# Mutating a nanobody against a DUF1798 protein

A loop phenylalanine, paired with another right beside it, is the most distinctive residue of this site on the DUF1798 domain-containing protein from Bacillaceae. The neighboring helices mix hydrophobic and charged side chains.

Target: MKDYKELLQLTQKLLSYVDTLSLKYIQVRETGESGDFFGEVKPFADEVKEVNDEWKKQAYEWIKDVGPKNLYHQQIDSASEHIETISVQAFFPNTSRSRFNDVVASAKFILTSIIHEIEGESLK

Starting nanobody: QVQLVESGGGLVQAGASLRLSCAASGSISNGLYAIRGWYRQAPGKQRELVAAIFLKVGTTNYADSVKGRFTISRDRAKNMVYLQMNSLKPEDTAVYYCNFKDYIGDEEYDSWGQGTQVTVSS

A model of the two together, with the target as the first chain:
């Protein structure tokens, strides 16, 4: 039986990136200065994308293998897209605060749901 | 390759408005860093960024000299990008170029239109 440890680690890493992006957004709003594209935005967003793409692949396989209750491809797609979006938007002060916070909350809900499902499976 | 065609330039008086359009043809990438923008170059000056928009995420960026007066927008269905220029000043006189950039890995992709003249008389 697969233990899905790598998926768990990827999910935790994405959650860490979302928290980092939230802090960066707060800083950018306070200064009013956009992130430097080549020095900051692209390198970090590329790092996030690498993890996000692998996470999405393994999350799809997990859903297929396990059939977890109330988690479907649509939520994986949504969370992946939200993470990609905030990986750029966090660096720009004209990003809407309420929309940014909504996207963060939505992504974190799916990520934490997956963590709980995987940890619940290993306890059986 | 992307091909870009600007339109909407002309001669206007100070305080007037003008709307520039940029049509794109060919393959437009859908990458996270695909950016369309407007640059301008006045005689004897370096080309400068005016406004840009990230095509996927919709984030915009403006030069300080045009904030509050100019607005970049897009029509995804028509593959169009617009620059609404309000409260025009003689200092806005320049050739305006639309631009497409993408960054895939370490590669930079860069395409420019031929430019449209905007002249603002006092």
């Amino acid at each position: 039986m697969k233990d899905y440890k790598e998926l768990l680690q990827l999910t935790q890493k994405l959650l860490s990136y979302v928290d980092t992006l939230s802090l960066k957004y707060i800083q950018v709003r306070e200064t009013g200065e956009s992130g430097d594209f080549f020095g900051e935005v692209k390198p970090f967003a590329d790092e996030v994308k690498e993890v996000n793409d692998e996470w999405k692949k393994q999350a799809y396989e997990w859903i297929k293998d396990v059939g977890p209750k109330n988690l479907y491809h649509q939520q994986i797609d949504s969370a992946s897209e939200h993470i990609e979006t905030i990986s750029v938007q966090a660096f720009f002060p004209n990003t809407s605060r309420s929309r940014f916070n909504d996207v963060v909350a939505s992504a974190k809900f799916i990520l934490t749901s997956i963590i709980h499902e995987i940890e619940g499976e290993s306890l059986k | 390759q992307v091909q870009l065609v600007e339109s909407g330039g002309g001669l206007v008086q100070a305080g007037a408005s003008l709307r520039l359009s940029c049509a794109a043809s060919g393959s437009i990438s859908n990458g996270l860093y695909a950016i369309r923008g407007w640059y301008r170059q006045a005689p004897g000056k370096q080309r400068e960024l005016v406004a840009a928009i990230f095509l996927k995420v919709g984030t915009t960026n403006y030069a300080d000299s045009v904030k509050g007066r100019f607005t970049i927008s897009r029509d995804r269905a028509k593959n169009m990008v617009y620059l609404q220029m309000n409260s025009l000043k003689p200092e806005d006189t320049a050739v305006y170029y639309c631009n497409f950039k993408d960054y895939i890995g370490d590669e930079e992709y860069d395409s420019w239109g031929q430019g449209t003249q905007v002249t603002v008389s006092s």

All structures and binding effects here were computed, not measured. Numbering is sequential along each chain. Each variant was built on and compared with the template, the best design up to that point.

## Y33I, F54W, G105L

The takeaway for Y33I/F54W/G105L: predicted binding deteriorated sharply, with no reliable pose. In CDR1, Tyr33 had packed against target Phe37, Lys42, Ala45 and Asp46, hydrogen-bonding to Asp46 and the nearby backbone. Phe54 (CDR2) had touched target Phe37, Val88 and Phe92, while the backbone of Gly105 (CDR3) bonded to target Lys42. Any of these could have been disrupted.

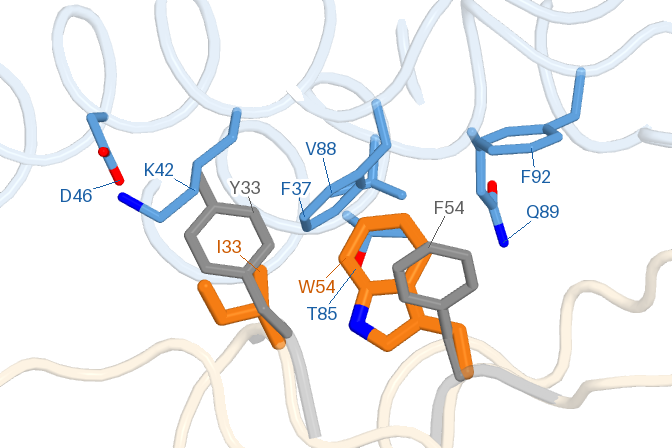
Y33I and F54W overlaid on the earlier pose near Phe37, Asp46 and Phe92, with old side chains gray, new ones orange and target residues blue. Only one of the repeated predictions is pictured each time, with dashes for its possible hydrogen bonds; the discussion ignores those that don't recur across predictions.

## F54L, T59M

The F54L/T59M form was predicted to grip far less tightly and found no convincing pose. Both original CDR2 residues had contacted target Phe92, and flexible aliphatic chains may have fitted that ring poorly.

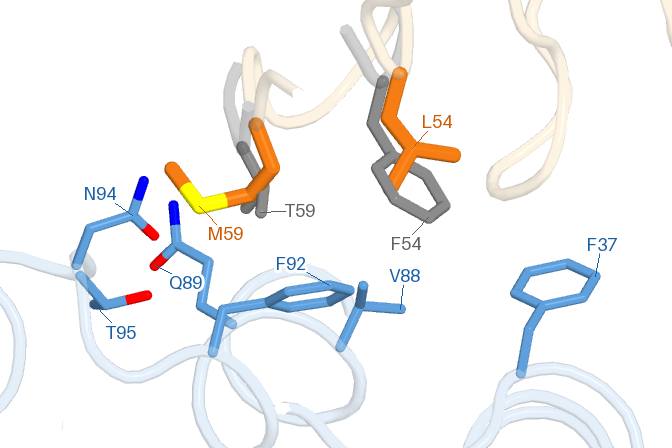
F54L and T59M near target Phe37 and Phe92.

## K56R, T59I

The way I see it, K56R/T59I was a gain for predicted binding. Lys56 had formed a salt bridge with target Glu84, and arginine's broader charged group also reached Glu81. Ile59 extended threonine's packing from target Phe92 to Gln89 and Asn94. Binder Tyr33 gained target Val88, although Phe54 lost it and Thr60 dropped a hydrogen bond to target Asn94. This became the template.

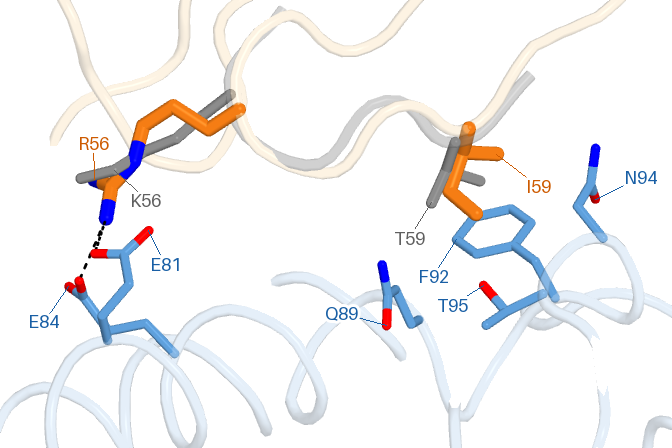
K56R and T59I near target Glu81, Glu84 and Phe92.

## Y33S, K101Q

Predicted binding by the Y33S/K101Q variant trailed the template's badly, without a dependable pose. Lys101 in CDR3 had made no steady target contact, so I suspected the loss of tyrosine's ring, though neither mutation was tested alone.

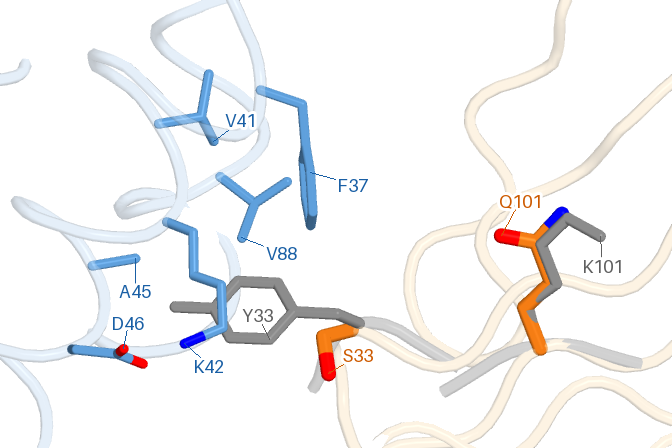
Y33S and K101Q overlaid on the earlier pose, with target Phe37, Lys42 and Asp46.

## G31S, R56K, I59V

The binder with G31S/R56K/I59V was a weaker predicted hit than the template. Position 31 stayed off the interface, and Lys56 still paired with target Glu81 and Glu84. The shorter Val59 missed target Asn94, and binder Tyr33 lost target Val88, suggesting that packing had suffered.

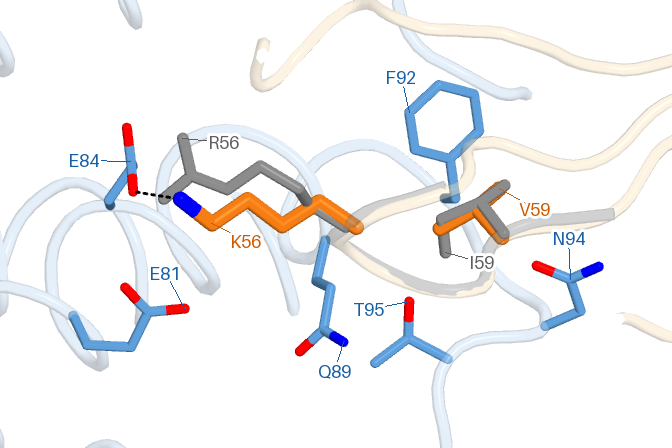
R56K and I59V near target Glu84, Phe92 and Asn94.

## Y33S, V57I

For Y33S/V57I, the takeaway was a steep drop in predicted binding, with no trustworthy pose. Serine removed the CDR1 ring again. Val57 in CDR2 had nestled against target Thr85, Val88 and Gln89, where extra bulk may have been awkward.

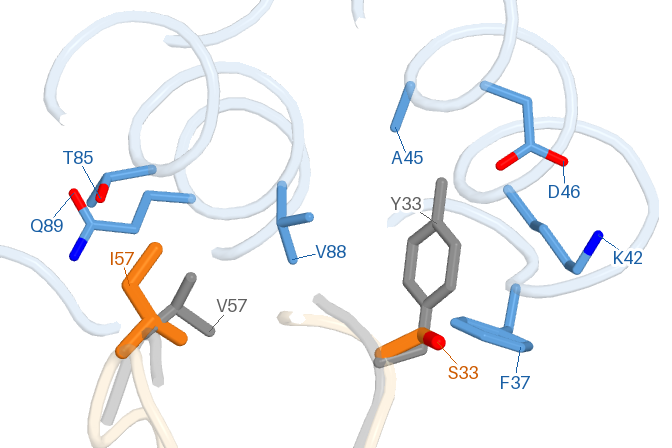
Y33S and V57I overlaid on the earlier pose near target Asp46, Thr85 and Val88.

## R36M, I59T, Y103F

The R36M/I59T/Y103F form gripped less tightly in the prediction. Position 36 made no steady contact either way, and Phe103 in CDR3 kept tyrosine's packing on target Phe37, Phe38 and Lys42. Thr59 touched only target Phe92, while binder Arg56 lost target Glu81 and Tyr33 lost Val88. These losses seemingly outweighed Thr60's restored hydrogen bond to target Asn94.

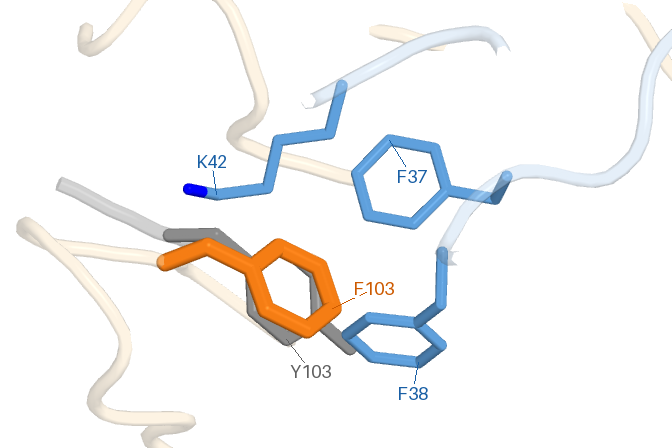
Y103F beside target Phe37, Phe38 and Lys42.

## Y33T, Y103Q

I read Y33T/Y103Q as a heavy loss for predicted binding, and no clear pose emerged. Both tyrosines had packed on target Phe37 and Lys42, and smaller polar side chains probably could not cover that surface.

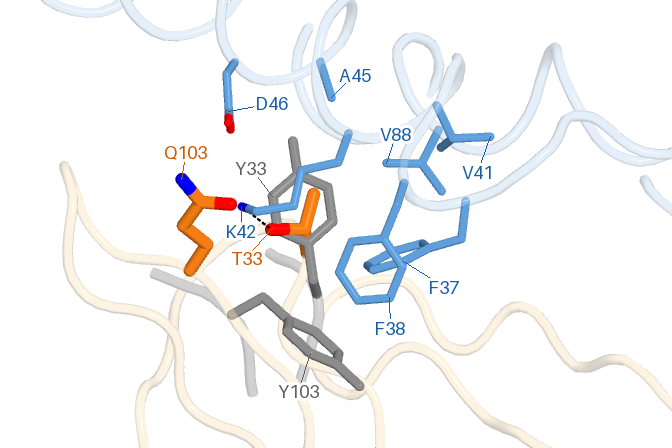
Y33T and Y103Q near target Phe37, Phe38 and Lys42.

## L32V, F54V

Computed binding by L32V/F54V fell far behind the template's, and its placement was uncertain. Leu32 in CDR1 had rested on target Glu84 and Val88, and Phe54 on target Phe37 and Phe92. Shrinking both plausibly left gaps.

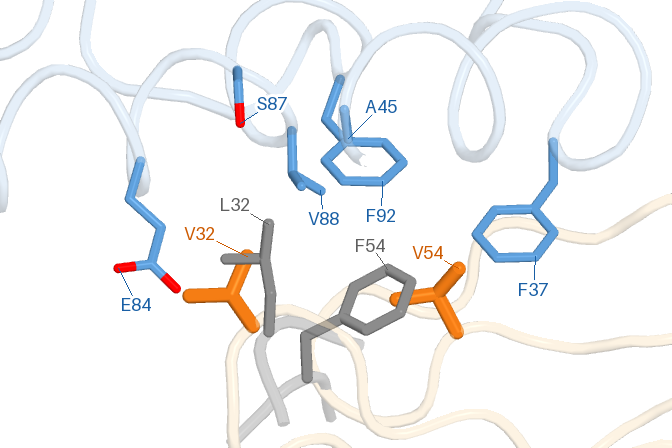
L32V and F54V near target Phe37, Val88 and Phe92.

## R56K, I59L

With R56K/I59L, the binder was a much weaker predicted hit. Lys56 reached target Glu84 but not Glu81, Leu59 retained only target Phe92, and binder Tyr33 and Val57 both lost target Val88. The earlier Lys56/Val59 variant had suffered less, hinting that position 59 preferred branching close to the backbone.

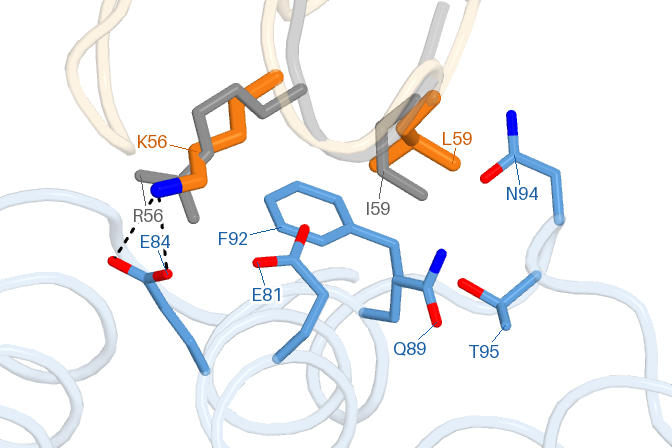
R56K and I59L near target Glu81, Glu84 and Phe92.

## Y33F, I59N

The takeaway for Y33F/I59N: modelled binding worsened greatly. Phe33 still packed on target Phe37, Lys42 and Ala45 but, lacking the hydroxyl, lost tyrosine's hydrogen bonds, along with its packing on Asp46 and Val88. Asn59 kept target Phe92 and traded its other packing for hydrogen bonds to Asn94 and Thr95, apparently too little compensation.

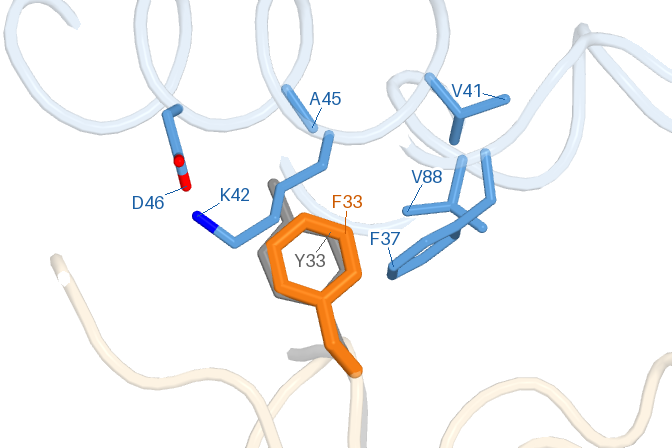
Y33F near target Lys42, Ala45 and Asp46.

## Y33G, V57E

The Y33G/V57E form had a far looser predicted grip and no credible pose. Glycine erased the side chain serving target Asp46. Glu57 put a charge where valine had met target Val88, near an already acidic stretch of helix.

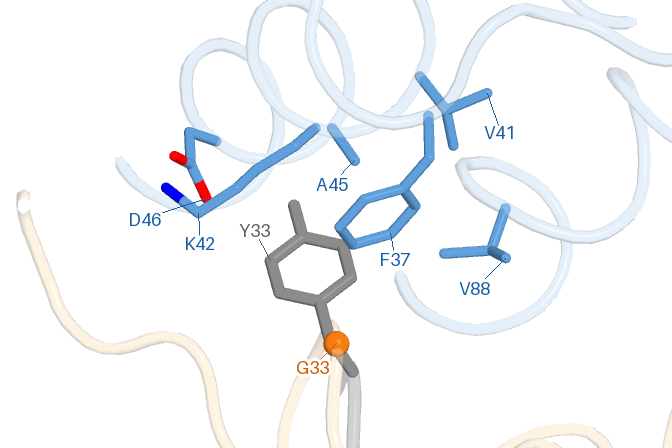
Y33G overlaid on the earlier pose near target Phe37 and Asp46.

## F54I, I59F

To my eye, F54I/I59F was a major loss for predicted binding, leaving the pose unresolved. Exchanging the ring and the branched chain beside target Phe92 preserved overall hydrophobicity, which suggested that shape mattered too.

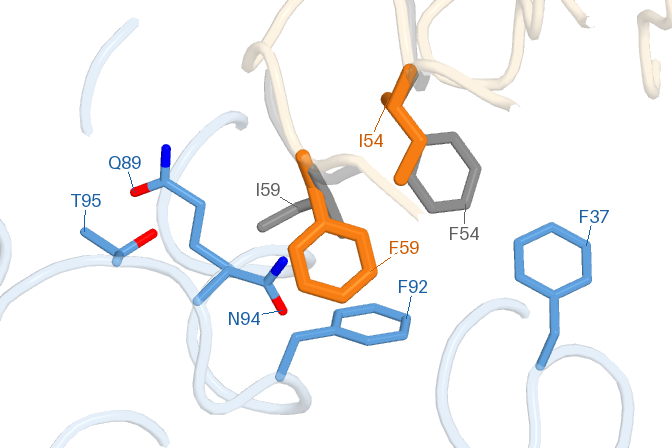
F54I and I59F overlaid on the earlier pose near target Phe37 and Phe92.

## F54R, Y103W

Predicted binding by F54R/Y103W resembled the template's. Arg54 lost target Phe37 but kept Phe92, perhaps because arginine's flat end can lie against a ring. Trp103 retained target Phe37, Phe38 and Lys42, and its larger surface might have offset a cost at 54. The template stayed.

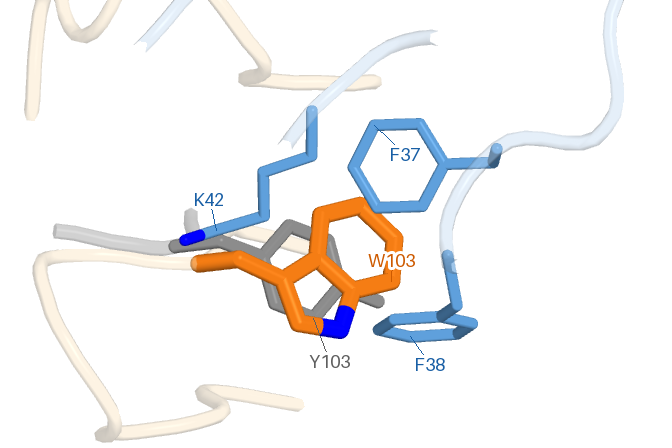
Y103W beside target Phe37, Phe38 and Lys42.

## L32I, R36M

The binder carrying L32I/R36M was a stronger predicted hit and became the template. Ile32 packed on target Glu84 and Val88 just as leucine had, and Met36, like arginine, made no steady target contact. The contacts did not explain the gain.

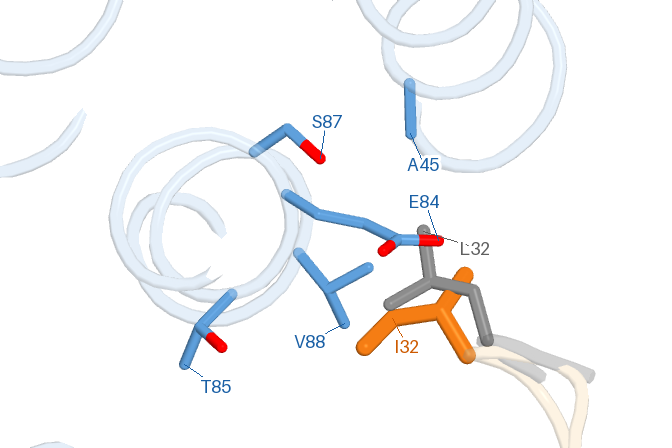
L32I near target Glu84 and Val88.

## I32H, Y33D, V57S

The upshot of I32H/Y33D/V57S was much poorer predicted binding, with no settled pose. Asp33 risked repulsion from target Asp46. His32 and Ser57 also replaced hydrophobic side chains along the target helix bearing Thr85 and Val88.

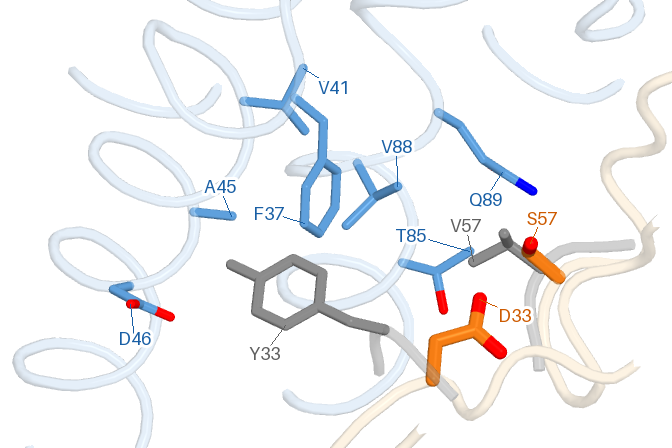
Y33D and V57S overlaid on the earlier pose near target Asp46, Thr85 and Gln89.

## I32L, V57I, Y103I

The I32L/V57I/Y103I form was expected to hold on far less tightly. Leu32 and Ile103 kept their predecessors' partners, and Ile57 even added target Val88. However, binder Tyr33 lost Val88 and its hydrogen bond to the target Asp46 backbone. Touching the same residues apparently did not guarantee the same fit.

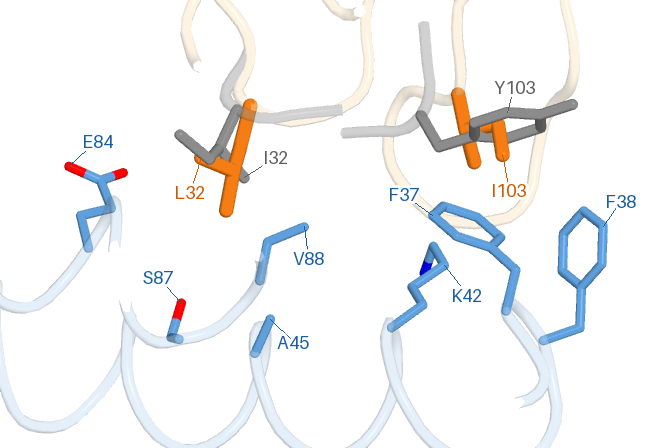
I32L and Y103I near target Phe37, Phe38 and Val88.

## Y33S, A34V, K101Q

As I see it, Y33S/A34V/K101Q was a gain for predicted binding, and it became the template. The pose shifted. Ser33 gave up tyrosine's packing but hydrogen-bonded to target Asp46, while the previously unengaged position 101 now packed on target Phe38. Binder Ile35 gained target Phe38 and Lys42, and Ala52 gained Phe37. Meanwhile, binder Val57 left target Thr85 and Gln89, and Thr60 lost its backbone bond to target Asn94.

Y33S/K101Q had fared badly earlier. Val34, which like alanine made no steady target contact, may have reshaped CDR1, but Ile32 and Met36 had also arrived since then, so the credit could not be assigned.

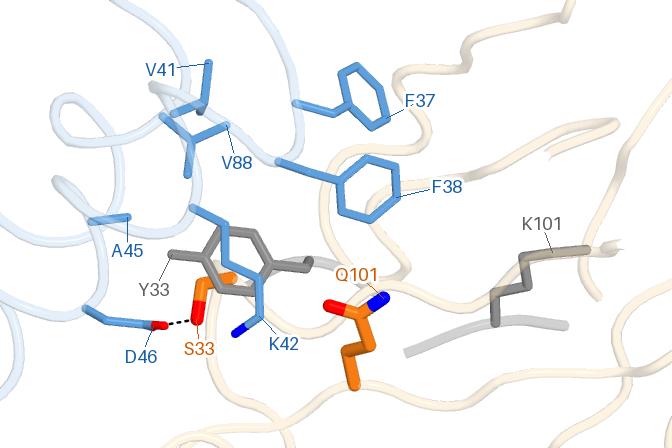
Y33S and K101Q near target Phe37, Phe38 and Asp46.

## The overall best

That last variant was the best, carrying L32I, Y33S, A34V, R36M, K56R, T59I and K101Q. Its predicted binding was far better than the starting design's, with moderate confidence in the interface.

Final nanobody: QVQLVESGGGLVQAGASLRLSCAASGSISNGISVIMGWYRQAPGKQRELVAAIFLRVGITNYADSVKGRFTISRDRAKNMVYLQMNSLKPEDTAVYYCNFQDYIGDEEYDSWGQGTQVTVSS

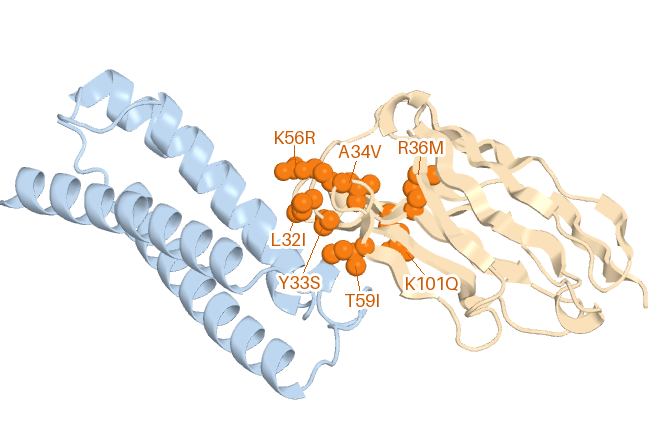
The final complex, with the target pale blue, the binder pale orange and mutated side chains as orange spheres.

## What this target wants

The predictions favored hydrophobic cover for target Phe37, Phe38 and Phe92, finally supplied by binder Ile35, framework Leu49, Ala52, Phe54 and Ile59, helped by Asn61 and Gln101. They also favored Ile32 against target Val88, a positive residue at 56 facing target Glu84, and a hydroxyl at 33 for target Asp46. That meant tyrosine in the original pose and serine only in the shifted one. Aromatics at 103 appeared in all the best-faring designs, with Tyr103 ending up against target Asp46 and Lys49.

Variants with aliphatic residues at 54, replacements for Ile59 or acids at 33 or 57 fared poorly, although always alongside other mutations. Those are the changes I would avoid. Binder Glu108 also remained close to target Asp46, a possible repulsion that went untested.